An aspartate on an acidic helical stretch lay at the heart of this site, flanked by a lysine and an arginine from the starting antibody Fv. The target was the YqzH-like protein of Litchfieldia salsa. All structures and binding effects described here were computed, and none were measured.

Target sequence: MIIFENTRYNEVPTNEGVYMDEKLLHKMIQKCFLQYNHNLESVPLTKEEYLDLLVEIKQVLAINPNENLYDIINDLVYEYLTK

Starting Fv: VH: QVQLQESGPGLVKPSETLSLTCTVSGGSISISLVRWGWIRQPPGKGLEWIGSIKYQGRAYYNPSLKSRVTISVDTSKNQFSLKMNSMTAADTAVYYCARETLKGGSGGEPIPASYFDYWGQGTLVTVSS VL: QSALTQPPSVSGAPGQRVAISCTGSSASIKPGFGFHWYQQLPRTAPKLLIYGNSNRPSGVPDRFSGSQSGTSASLVITGLQPEDEADYFCQSKDVSRSAEVFGTGTKVTVL

The predicted pose of the binder on its target:
């Protein structure tokens, strides 16, 4: 498990990107799937699926560093569930 | 409350590029959990999704049209736009802009959903030599 | 477009019940996603009528109801009224193309 420390993005409006706490990010992803009635504890993503989703989230953040992380995750989870 | 209005030329010559703009009023284009979409309807026929864009610039396209379509957004003008290259007579249609919402259903049973809750009035684009 | 098929027309007398099917190809439409319905009155833009299979936006009468089974959906209009004469379109996601897709459309005629 890789842990990203993100201590500055909440306090600085001009942060270049969000260093993601992997535990927090995992929680946000689980919550987003659950809002679509998809329980990752019962029907988990494969390791490859999860890592692919993480890569996508990080790529979107790199291009759009000021985008709300919840909005990114929700948009990408919707696309995942509807593929 | 939120209102959308298409603007652009009503006549396009074959092989030329269509350029349309949608102006959003009564609310900001910069909203979370929303996409801004283009849909077309040939006269007397059904609806075809062209593509949608998030206010941050990430776009999603119908694969059948993707090679000749570009959607863009200008948040400073509260507008988003459609460019479609290589127009033919088959592209004659009413073009709508619409707000696409990604929220689930009501009653506490959310499901994956993406639907168009506000529409512009539409603009007829005729492709004629 | 062919991923969601609707009958071209249905008709009913005032006060009657009509149902409009929206039949999804299992190759293109995945169960468990929302189906949405639009009413298009003559010479107007479509208007959202039902979202997430069965939810009515504010202002839509409860005589309109929607349901879903597998890769198909149904719109039911009870107590049919003259103002219900319109075209009706379903919509969902075509997973084989990663595209939003509308049904072929149904004209409702009030006799």
């Amino acid at each position: 498990m890789i842990i990203f420390e993100n201590t500055r993005y909440n306090e600085v409006p001009t942060n270049e990107g969000v260093y993601m706490d992997e535990k927090l990010l995992h929680k946000m992803i689980q919550k987003c799937f659950l809002q679509y009635n998809h329980n990752l504890e019962s029907v988990p993503l494969t390791k490859e699926e999860y890592l692919d989703l993480l890569v996508e989230i990080k790529q979107v953040l790199a291009i759009n560093p000021n985008e709300n992380l919840y909005d990114i995750i929700n948009d990408l989870v919707y696309e995942y569930l509807t593929k | 409350q939120v209102q959308l209005q298409e603007s652009g030329p009503g006549l396009v010559k074959p092989s030329e590029t269509l350029s349309l703009t949608c102006t959003v009023s009564g609310g900001s284009i910069s909203i979370s959990l929303v996409r801004w979409g283009w849909i077309r309807q040939p006269p007397g026929k059904g609806l075809e999704w062209i593509g949608s864009i998030k206010y941050q610039g990430r776009a999603y396209y119908n694969p059948s049209l993707k090679s000749r379509v570009t959607i863009s957004v200008d948040t400073s003008k509260n507008q988003f736009s459609l460019k479609m290259n290589s127009m033919t007579a088959a592209d004659t249609a009413v073009y709508y802009c619409a707000r696409e919402t990604l929220k689930g259903g009501s009653g506490g049973e959310p499901i994956p959903a993406s639907y168009f809750d506000y529409w512009g009035q539409g603009t007829l684009v005729t492709v004629s030599s | 477009q062919s991923a969601l098929t609707q009958p071209p027309s249905v008709s009913g007398a005032p006060g009657q019940r009509v149902a409009i099917s929206c039949t999804g190809s299992s190759a293109s439409i995945k169960p468990g996603f929302g189906f949405h319905w639009y009413q298009q009155l003559p010479r107007t833009a479509p208007k959202l009528l039902i979202y997430g299979n069965s939810n009515r936006p504010s202002g839509v009468p409860d005589r309109f109801s929607g349901s879903q089974s597998g890769t198909s959906a149904s719109l039911v209009i009870t107590g049919l009224q003259p103002e219900d004469e319109a075209d009706y379109f379903c919509q969902s996601k075509d997973v084989s193309r990663s595209a939003e897709v509308f049904g072929t459309g149904t004209k409702v005629t009030v006799l």

The prefixes H: and L: mark the antibody's heavy and light chains, and unprefixed residues belong to the target. Numbering runs sequentially along each chain.

That aspartate, Asp75, formed salt bridges with H:Lys54 and with H:Arg35, which also paired with Glu79. Nearby, H:Leu33 rested against Asp71, while CDR-H3 and the light chain met Gln35, Tyr78 and Thr82. Each variant was built on, and compared with, the best design so far, called the baseline.

The first mutation, H:Tyr60→Met in CDR-H2, was predicted to be tolerated. The tyrosine had lain against Glu79, which methionine only grazed. The antibody settled differently, losing the H:Arg35 salt bridge to Glu79 while H:Arg58 gained one to Glu56 and the H:Ser32 backbone hydrogen-bonded to Glu67. These changes may have cancelled out, and the baseline was kept.

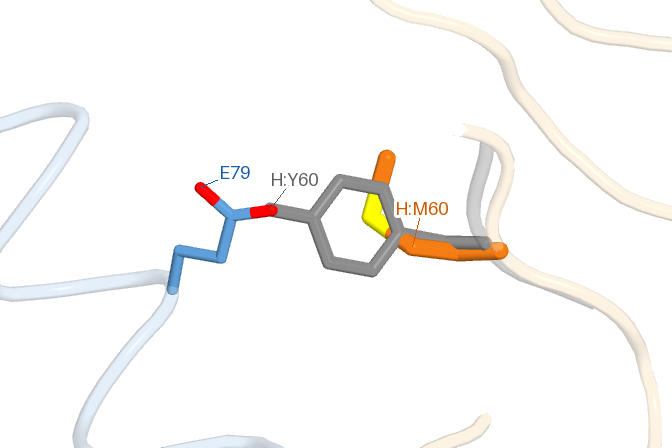
H:Tyr60→Met near Glu79, with the old binder laid onto the new pose, the old side chain in gray, the new in orange and the target in blue. These views use one predicted model apiece and draw its polar contacts as dashes; the discussion ignores those that don't recur across predictions.

Combining H:Ser32→Gly and H:Arg35→Phe in CDR-H1 with H:Arg58→Lys in CDR-H2 was predicted to be harmful. The variant could not be placed reliably on the target. Of the original residues, only H:Arg35 had held steady contacts, and phenylalanine cannot pair with Asp75 and Glu79 as it did. That loss was a plausible cause, though it was not tested alone.

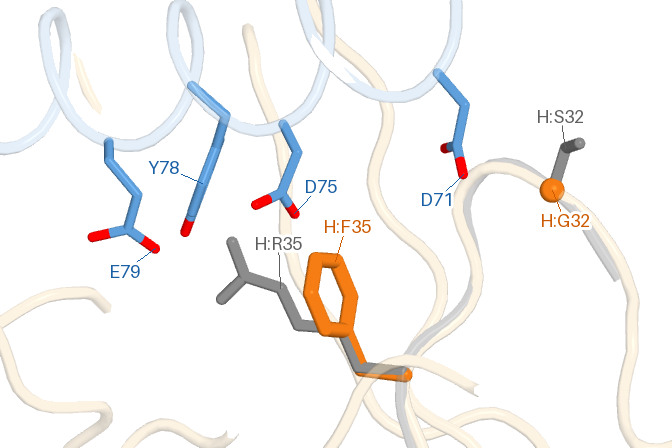
H:Arg35→Phe and H:Ser32→Gly, overlaid on the baseline pose near Asp71, Asp75, Tyr78 and Glu79.

With H:Lys54→Pro in CDR-H2, predicted binding was much stronger. Proline gave up the salt bridge to Asp75 and simply nestled against that residue, and the antibody repositioned. H:Ser32 now hydrogen-bonded to Asp71, and H:Arg35 bonded to the Asp75 backbone and lay along Glu79. H:Pro110 left Gln35, and L:Glu100 lost its bond to Tyr78. A compact, rigid residue probably allowed a fit worth more than the charge pair. This variant became the baseline.

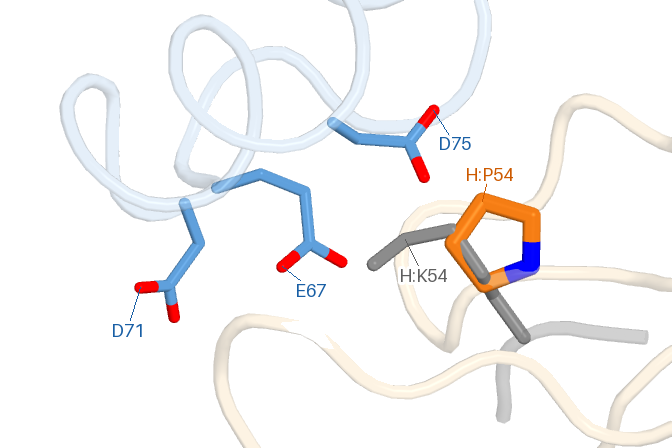
H:Lys54→Pro with Glu67, Asp71 and Asp75.

H:Ala113→Val in CDR-H3 was predicted to be advantageous. Both side chains merely brushed Tyr78, so direct contact did not explain the gain. Elsewhere, H:Leu33 picked up Gln35 and Tyr36, and the H:Gln56 backbone hydrogen-bonded to Asn64. The branched valine may have acted through the shape of the loop, and it was carried forward.

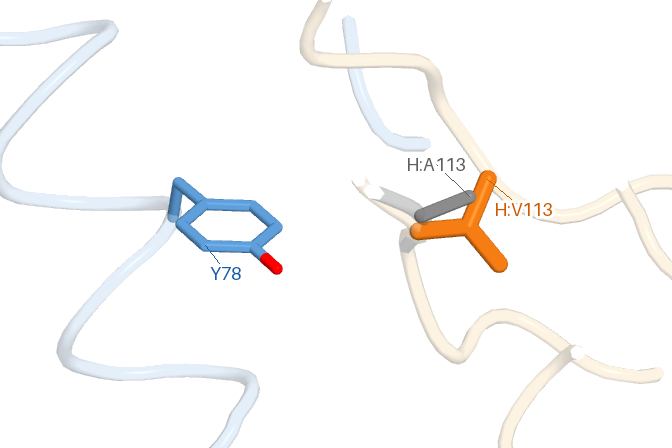
H:Ala113→Val beside Tyr78.

In CDR-L3, L:Val95→Asn was predicted to be harmless. Valine had leaned on Lys83, the target's last residue, whereas asparagine only skimmed Thr82 and Lys83. This peripheral contact apparently counted for little, and the baseline stood.

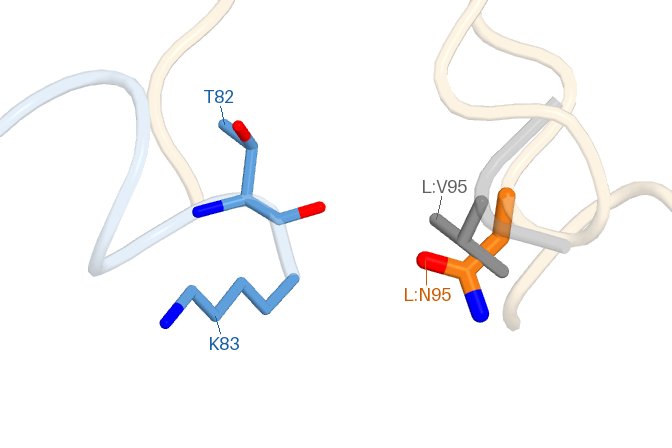
L:Val95→Asn with Thr82 and Lys83.

The modelled interaction got far weaker with H:Ser32→Gly and H:Leu33→Tyr in CDR-H1 plus H:Gly57→Glu in CDR-H2. No dependable binding arrangement emerged. Glycine removed the hydroxyl that bonded to Asp71, and tyrosine added bulk where leucine had fitted among Gln35, Tyr36 and Asn74. Glutamate put a charge close to Ile63 and Asn64. Any of these could have contributed.

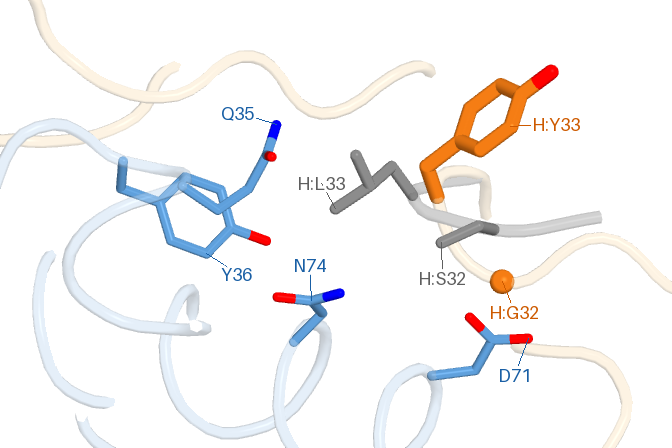
H:Leu33→Tyr and H:Ser32→Gly, overlaid on the baseline pose near Gln35, Tyr36, Asp71 and Asn74.

H:Tyr55→Arg in CDR-H2 was predicted to be damaging. Tyrosine had lain across Glu67 and Asp71 and hydrogen-bonded to the latter. Arginine made a salt bridge to Asp71 but kept none of that packing, and neighbouring H:Gln56 lost its packing against Asp71 too. The new charge pair seemingly could not make up for the looser fit.

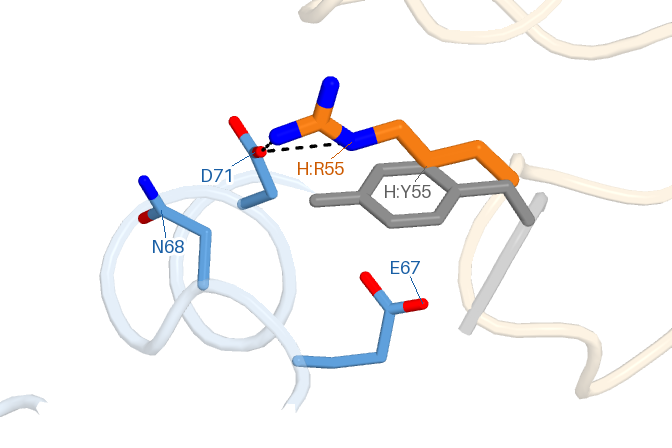
H:Tyr55→Arg with Glu67, Asn68 and Asp71.

Predicted binding was essentially unchanged by H:Gly105→Ser in CDR-H3. Both residues hydrogen-bonded to Asn37 through the backbone, a contact that needs no particular side chain. The baseline kept its glycine.

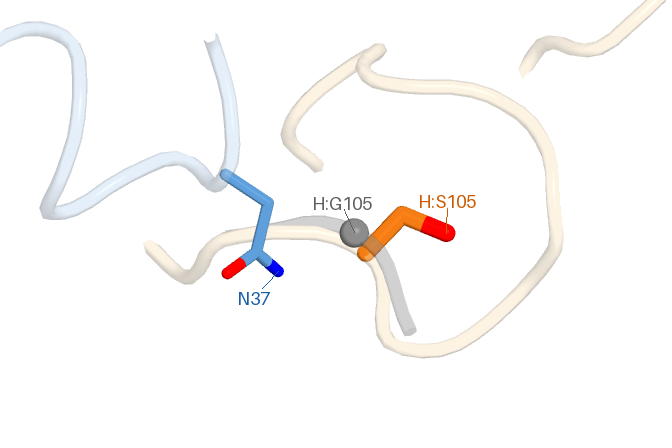
H:Gly105→Ser beside Asn37.

On its own, H:Ser32→Ile in CDR-H1 was predicted to be severely damaging. The model no longer found a convincing complex. Serine had offered Asp71 a small hydrogen-bond donor, while isoleucine would set a branched hydrocarbon beside the carboxylate. Both size and polarity probably mattered here.

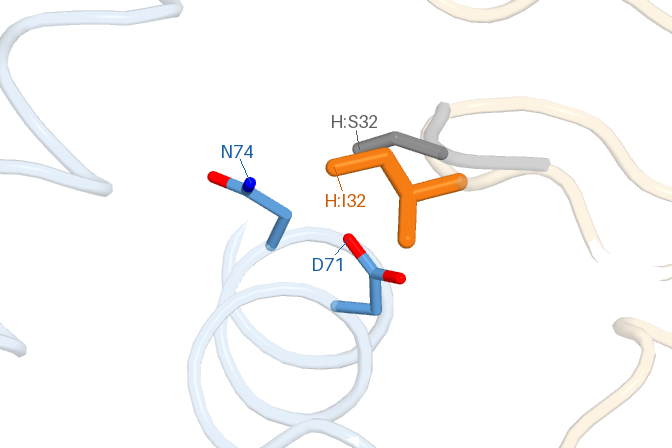
H:Ser32→Ile, overlaid on the baseline pose near Asp71 and Asn74.

L:Lys93→Arg in CDR-L3 was predicted to be tolerated. Arginine preserved the lysine's salt bridge to Glu79 and its hydrogen bond and packing with Thr82. It also reached Tyr78, while H:Gln56 lost a bond to the Asp71 backbone. Either positive side chain seemed to serve, and lysine stayed.

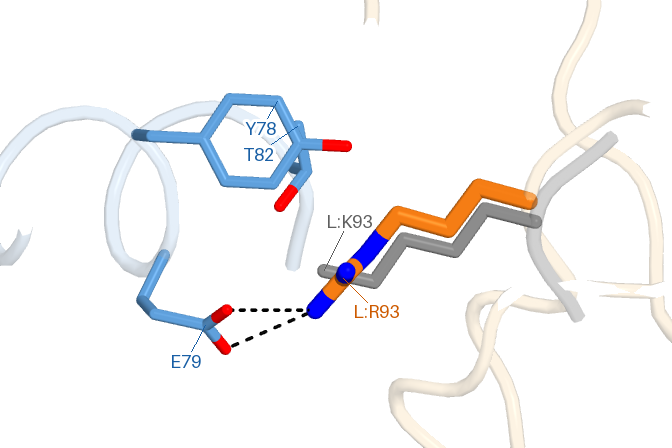
L:Lys93→Arg with Tyr78, Glu79 and Thr82.

When H:Ser32→Asn in CDR-H1 was joined by H:Gly57→Ser and H:Arg58→Glu in CDR-H2, predicted binding was far weaker. The antibody's placement became uncertain. In the baseline, H:Arg58 paired with Glu56 and lay over Val60 and Leu76, so glutamate would be expected to turn attraction into repulsion. The variant also replaced the serine at Asp71 and enlarged the glycine near Ile63 and Asn64, leaving the cause unresolved.

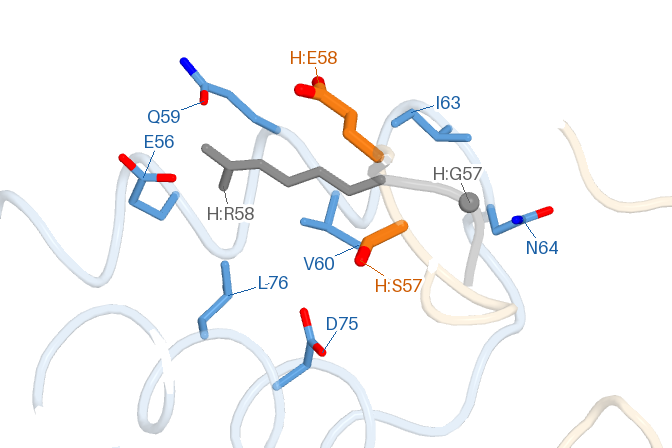
H:Arg58→Glu and H:Gly57→Ser, overlaid on the baseline pose near Glu56, Val60, Ile63, Asn64 and Leu76.

Together, H:Ser32→Lys in CDR-H1, H:Tyr55→Asn in CDR-H2 and L:Val95→Leu in CDR-L3 were predicted to be very harmful. Lysine turned the serine's hydrogen bond with Asp71 into a salt bridge, and leucine touched Lys83 as valine had. The short asparagine, however, kept no steady hold where tyrosine had covered Glu67 and Asp71. H:Gln56 gained a bond to the Asn68 backbone but lost its bonds to Asn64 and Asp71 and its contact with Ile72. Again, an added charge pair came with a seemingly looser CDR-H2.

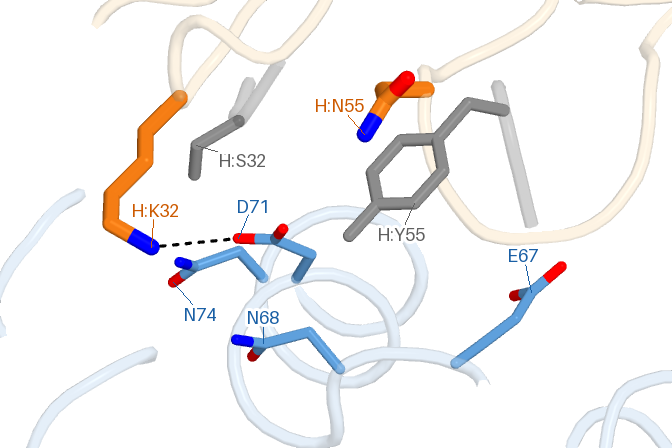
H:Tyr55→Asn and H:Ser32→Lys with Glu67, Asn68, Asp71 and Asn74.

The combination of H:Tyr55→Lys in CDR-H2, H:Gly104→Ser in CDR-H3 and L:Val95→Asn in CDR-L3 was predicted to be helpful. Unlike arginine earlier, lysine retained the tyrosine's packing against Glu67 and Asp71, and it formed salt bridges with both. Where glycine had hardly met the target, serine lay against Tyr36 and hydrogen-bonded to its backbone and to Asn37. H:Arg58 added Gln59 and Ile63 as partners, while H:Leu33 left Tyr36 and H:Gln56 traded contacts with Asn64 and Asp71 for one with Val60.

The light-chain asparagine, again only skimming Thr82 and Lys83, had made no difference alone. The gain therefore probably came from one or both heavy-chain mutations. All three entered the baseline.

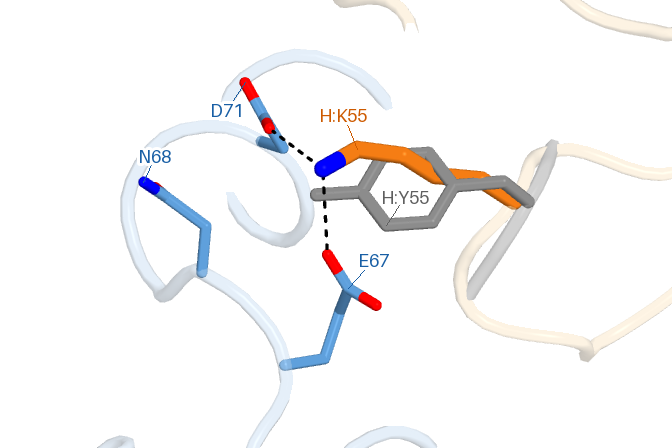
H:Tyr55→Lys with Glu67, Asn68 and Asp71.

The modelled interaction stayed about level with H:Arg58→Lys and H:Tyr60→Trp in CDR-H2 plus H:Pro110→Ala in CDR-H3. Of the arginine's partners, lysine kept only Val60. Tryptophan preserved the tyrosine's hydrogen bond to Asp75 and contact with Glu79, and reached Leu76. Alanine let go of Asn37 and His38. H:Ser104 lost its hydrogen bonds, but H:Gly105 bonded to Asn37 and L:Asn95 to the Lys83 backbone, perhaps compensating. The baseline was retained.

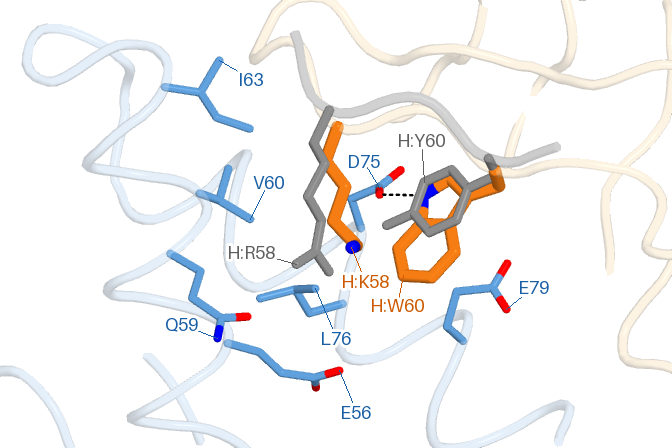
H:Arg58→Lys and H:Tyr60→Trp with Glu56, Val60, Asp75, Leu76 and Glu79.

Predicted binding was weaker after H:Ser104→Arg in CDR-H3. Arginine still touched Tyr36, but it bonded to the Gln35 backbone in place of serine's bonds to Tyr36 and Asn37. Contacts from H:Leu33 to Gln35, H:Arg58 to Gln59 and H:Pro110 to His38 disappeared, although the light chain gained some with Leu81, Thr82 and Lys83. The long side chain may have nudged CDR-H3 out of a spot better suited to a small residue.

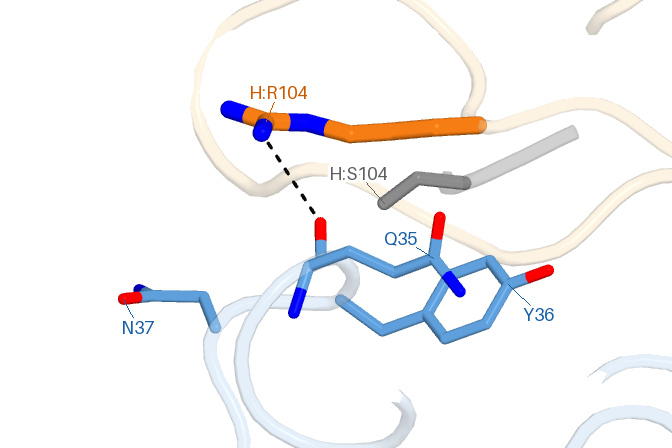
H:Ser104→Arg with Gln35, Tyr36 and Asn37.

Tested alone, H:Arg58→Lys in CDR-H2 was predicted to be harmless. This time lysine kept the Glu56 salt bridge as well as Val60, exchanging Gln59 and Ile63 for Leu76. A positive tip on a long hydrocarbon stem apparently sufficed, and the baseline kept arginine.

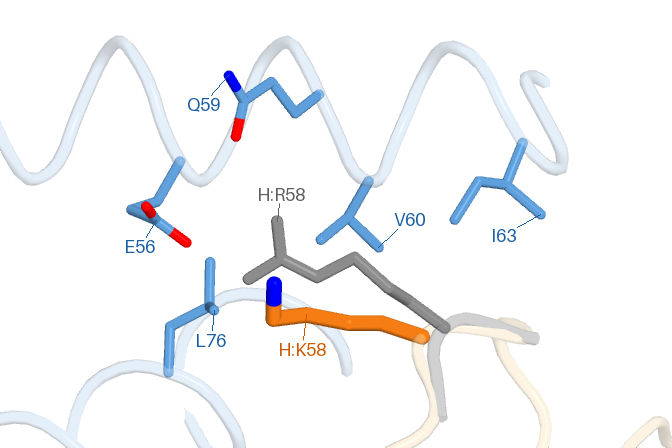
H:Arg58→Lys with Glu56, Gln59, Val60, Ile63 and Leu76.

H:Pro112→Met in CDR-H3 made the modelled interaction much weaker. Methionine touched the same Tyr36, Tyr78, Leu81 and Thr82, so its own contacts did not explain the drop. Elsewhere, H:Arg35 left Tyr78, and the bonds from H:Arg58 to Gln59 and from H:Ser104 to Tyr36 were lost. Proline's compact ring probably both fitted this hydrophobic patch and held the loop in shape.

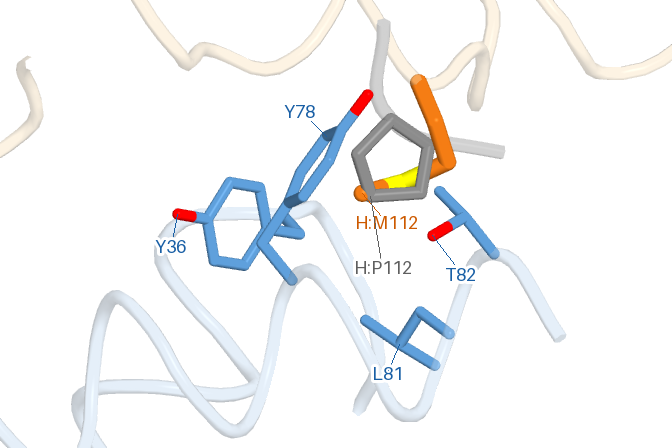
H:Pro112→Met with Tyr36, Tyr78, Leu81 and Thr82.

H:Val113→Ile in CDR-H3 was predicted to be tolerated. Like valine, isoleucine is branched near the backbone, and it too only brushed Tyr78. The extra carbon offered no evident benefit, so valine remained.

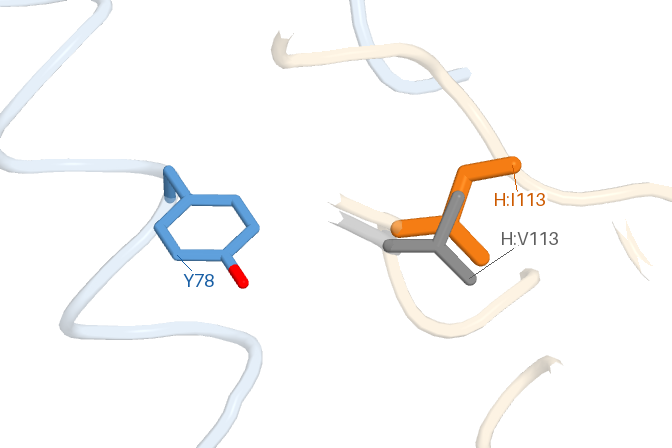
H:Val113→Ile beside Tyr78.

The best design overall carried H:Lys54→Pro, H:Tyr55→Lys, H:Gly104→Ser, H:Ala113→Val and L:Val95→Asn. Its interface was modelled with confidence, and its predicted binding was far stronger than that of the starting Fv.

Final Fv: VH: QVQLQESGPGLVKPSETLSLTCTVSGGSISISLVRWGWIRQPPGKGLEWIGSIPKQGRAYYNPSLKSRVTISVDTSKNQFSLKMNSMTAADTAVYYCARETLKSGSGGEPIPVSYFDYWGQGTLVTVSS VL: QSALTQPPSVSGAPGQRVAISCTGSSASIKPGFGFHWYQQLPRTAPKLLIYGNSNRPSGVPDRFSGSQSGTSASLVITGLQPEDEADYFCQSKDNSRSAEVFGTGTKVTVL

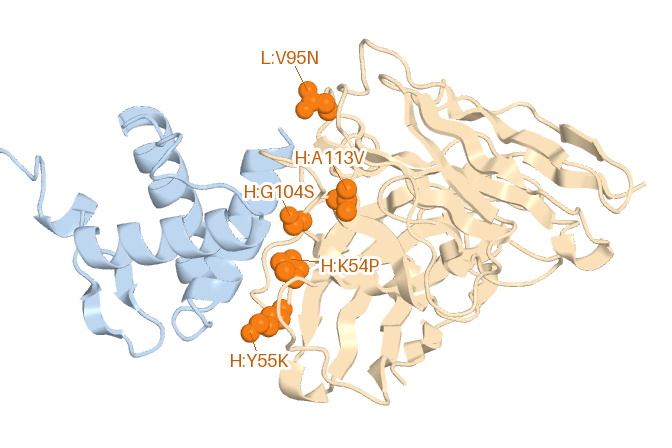
The final complex, with the target in pale blue, the binder in pale orange and the side chains that differ from the start as orange spheres.

For this target, the predictions favored positive side chains that also fitted closely against the acidic surface. H:Arg35 served Asp75 and Glu79, H:Lys55 served Glu67 and Asp71, and either lysine or arginine worked at H:58 for Glu56 and at L:93 for Glu79. Small or rigid residues suited the other key positions: serine at H:32 for Asp71, proline at H:54 against Asp75, serine at H:104 by Tyr36 and Asn37, and proline at H:112 among Tyr36, Tyr78, Leu81 and Thr82. A branched hydrophobic residue was preferred to alanine at H:113, while H:60, H:105 and L:95 accepted the substitutions tried.

The predictions argued against replacing H:Ser32, since every variant that did so fared worse, and against methionine at H:112 or arginine at H:55 or H:104. Removing the positive charge at H:35 or reversing it at H:58 also looked risky, though both were tried only in combination. Even on so acidic a site, an extra salt bridge was not enough to improve predicted binding when the surrounding fit suffered.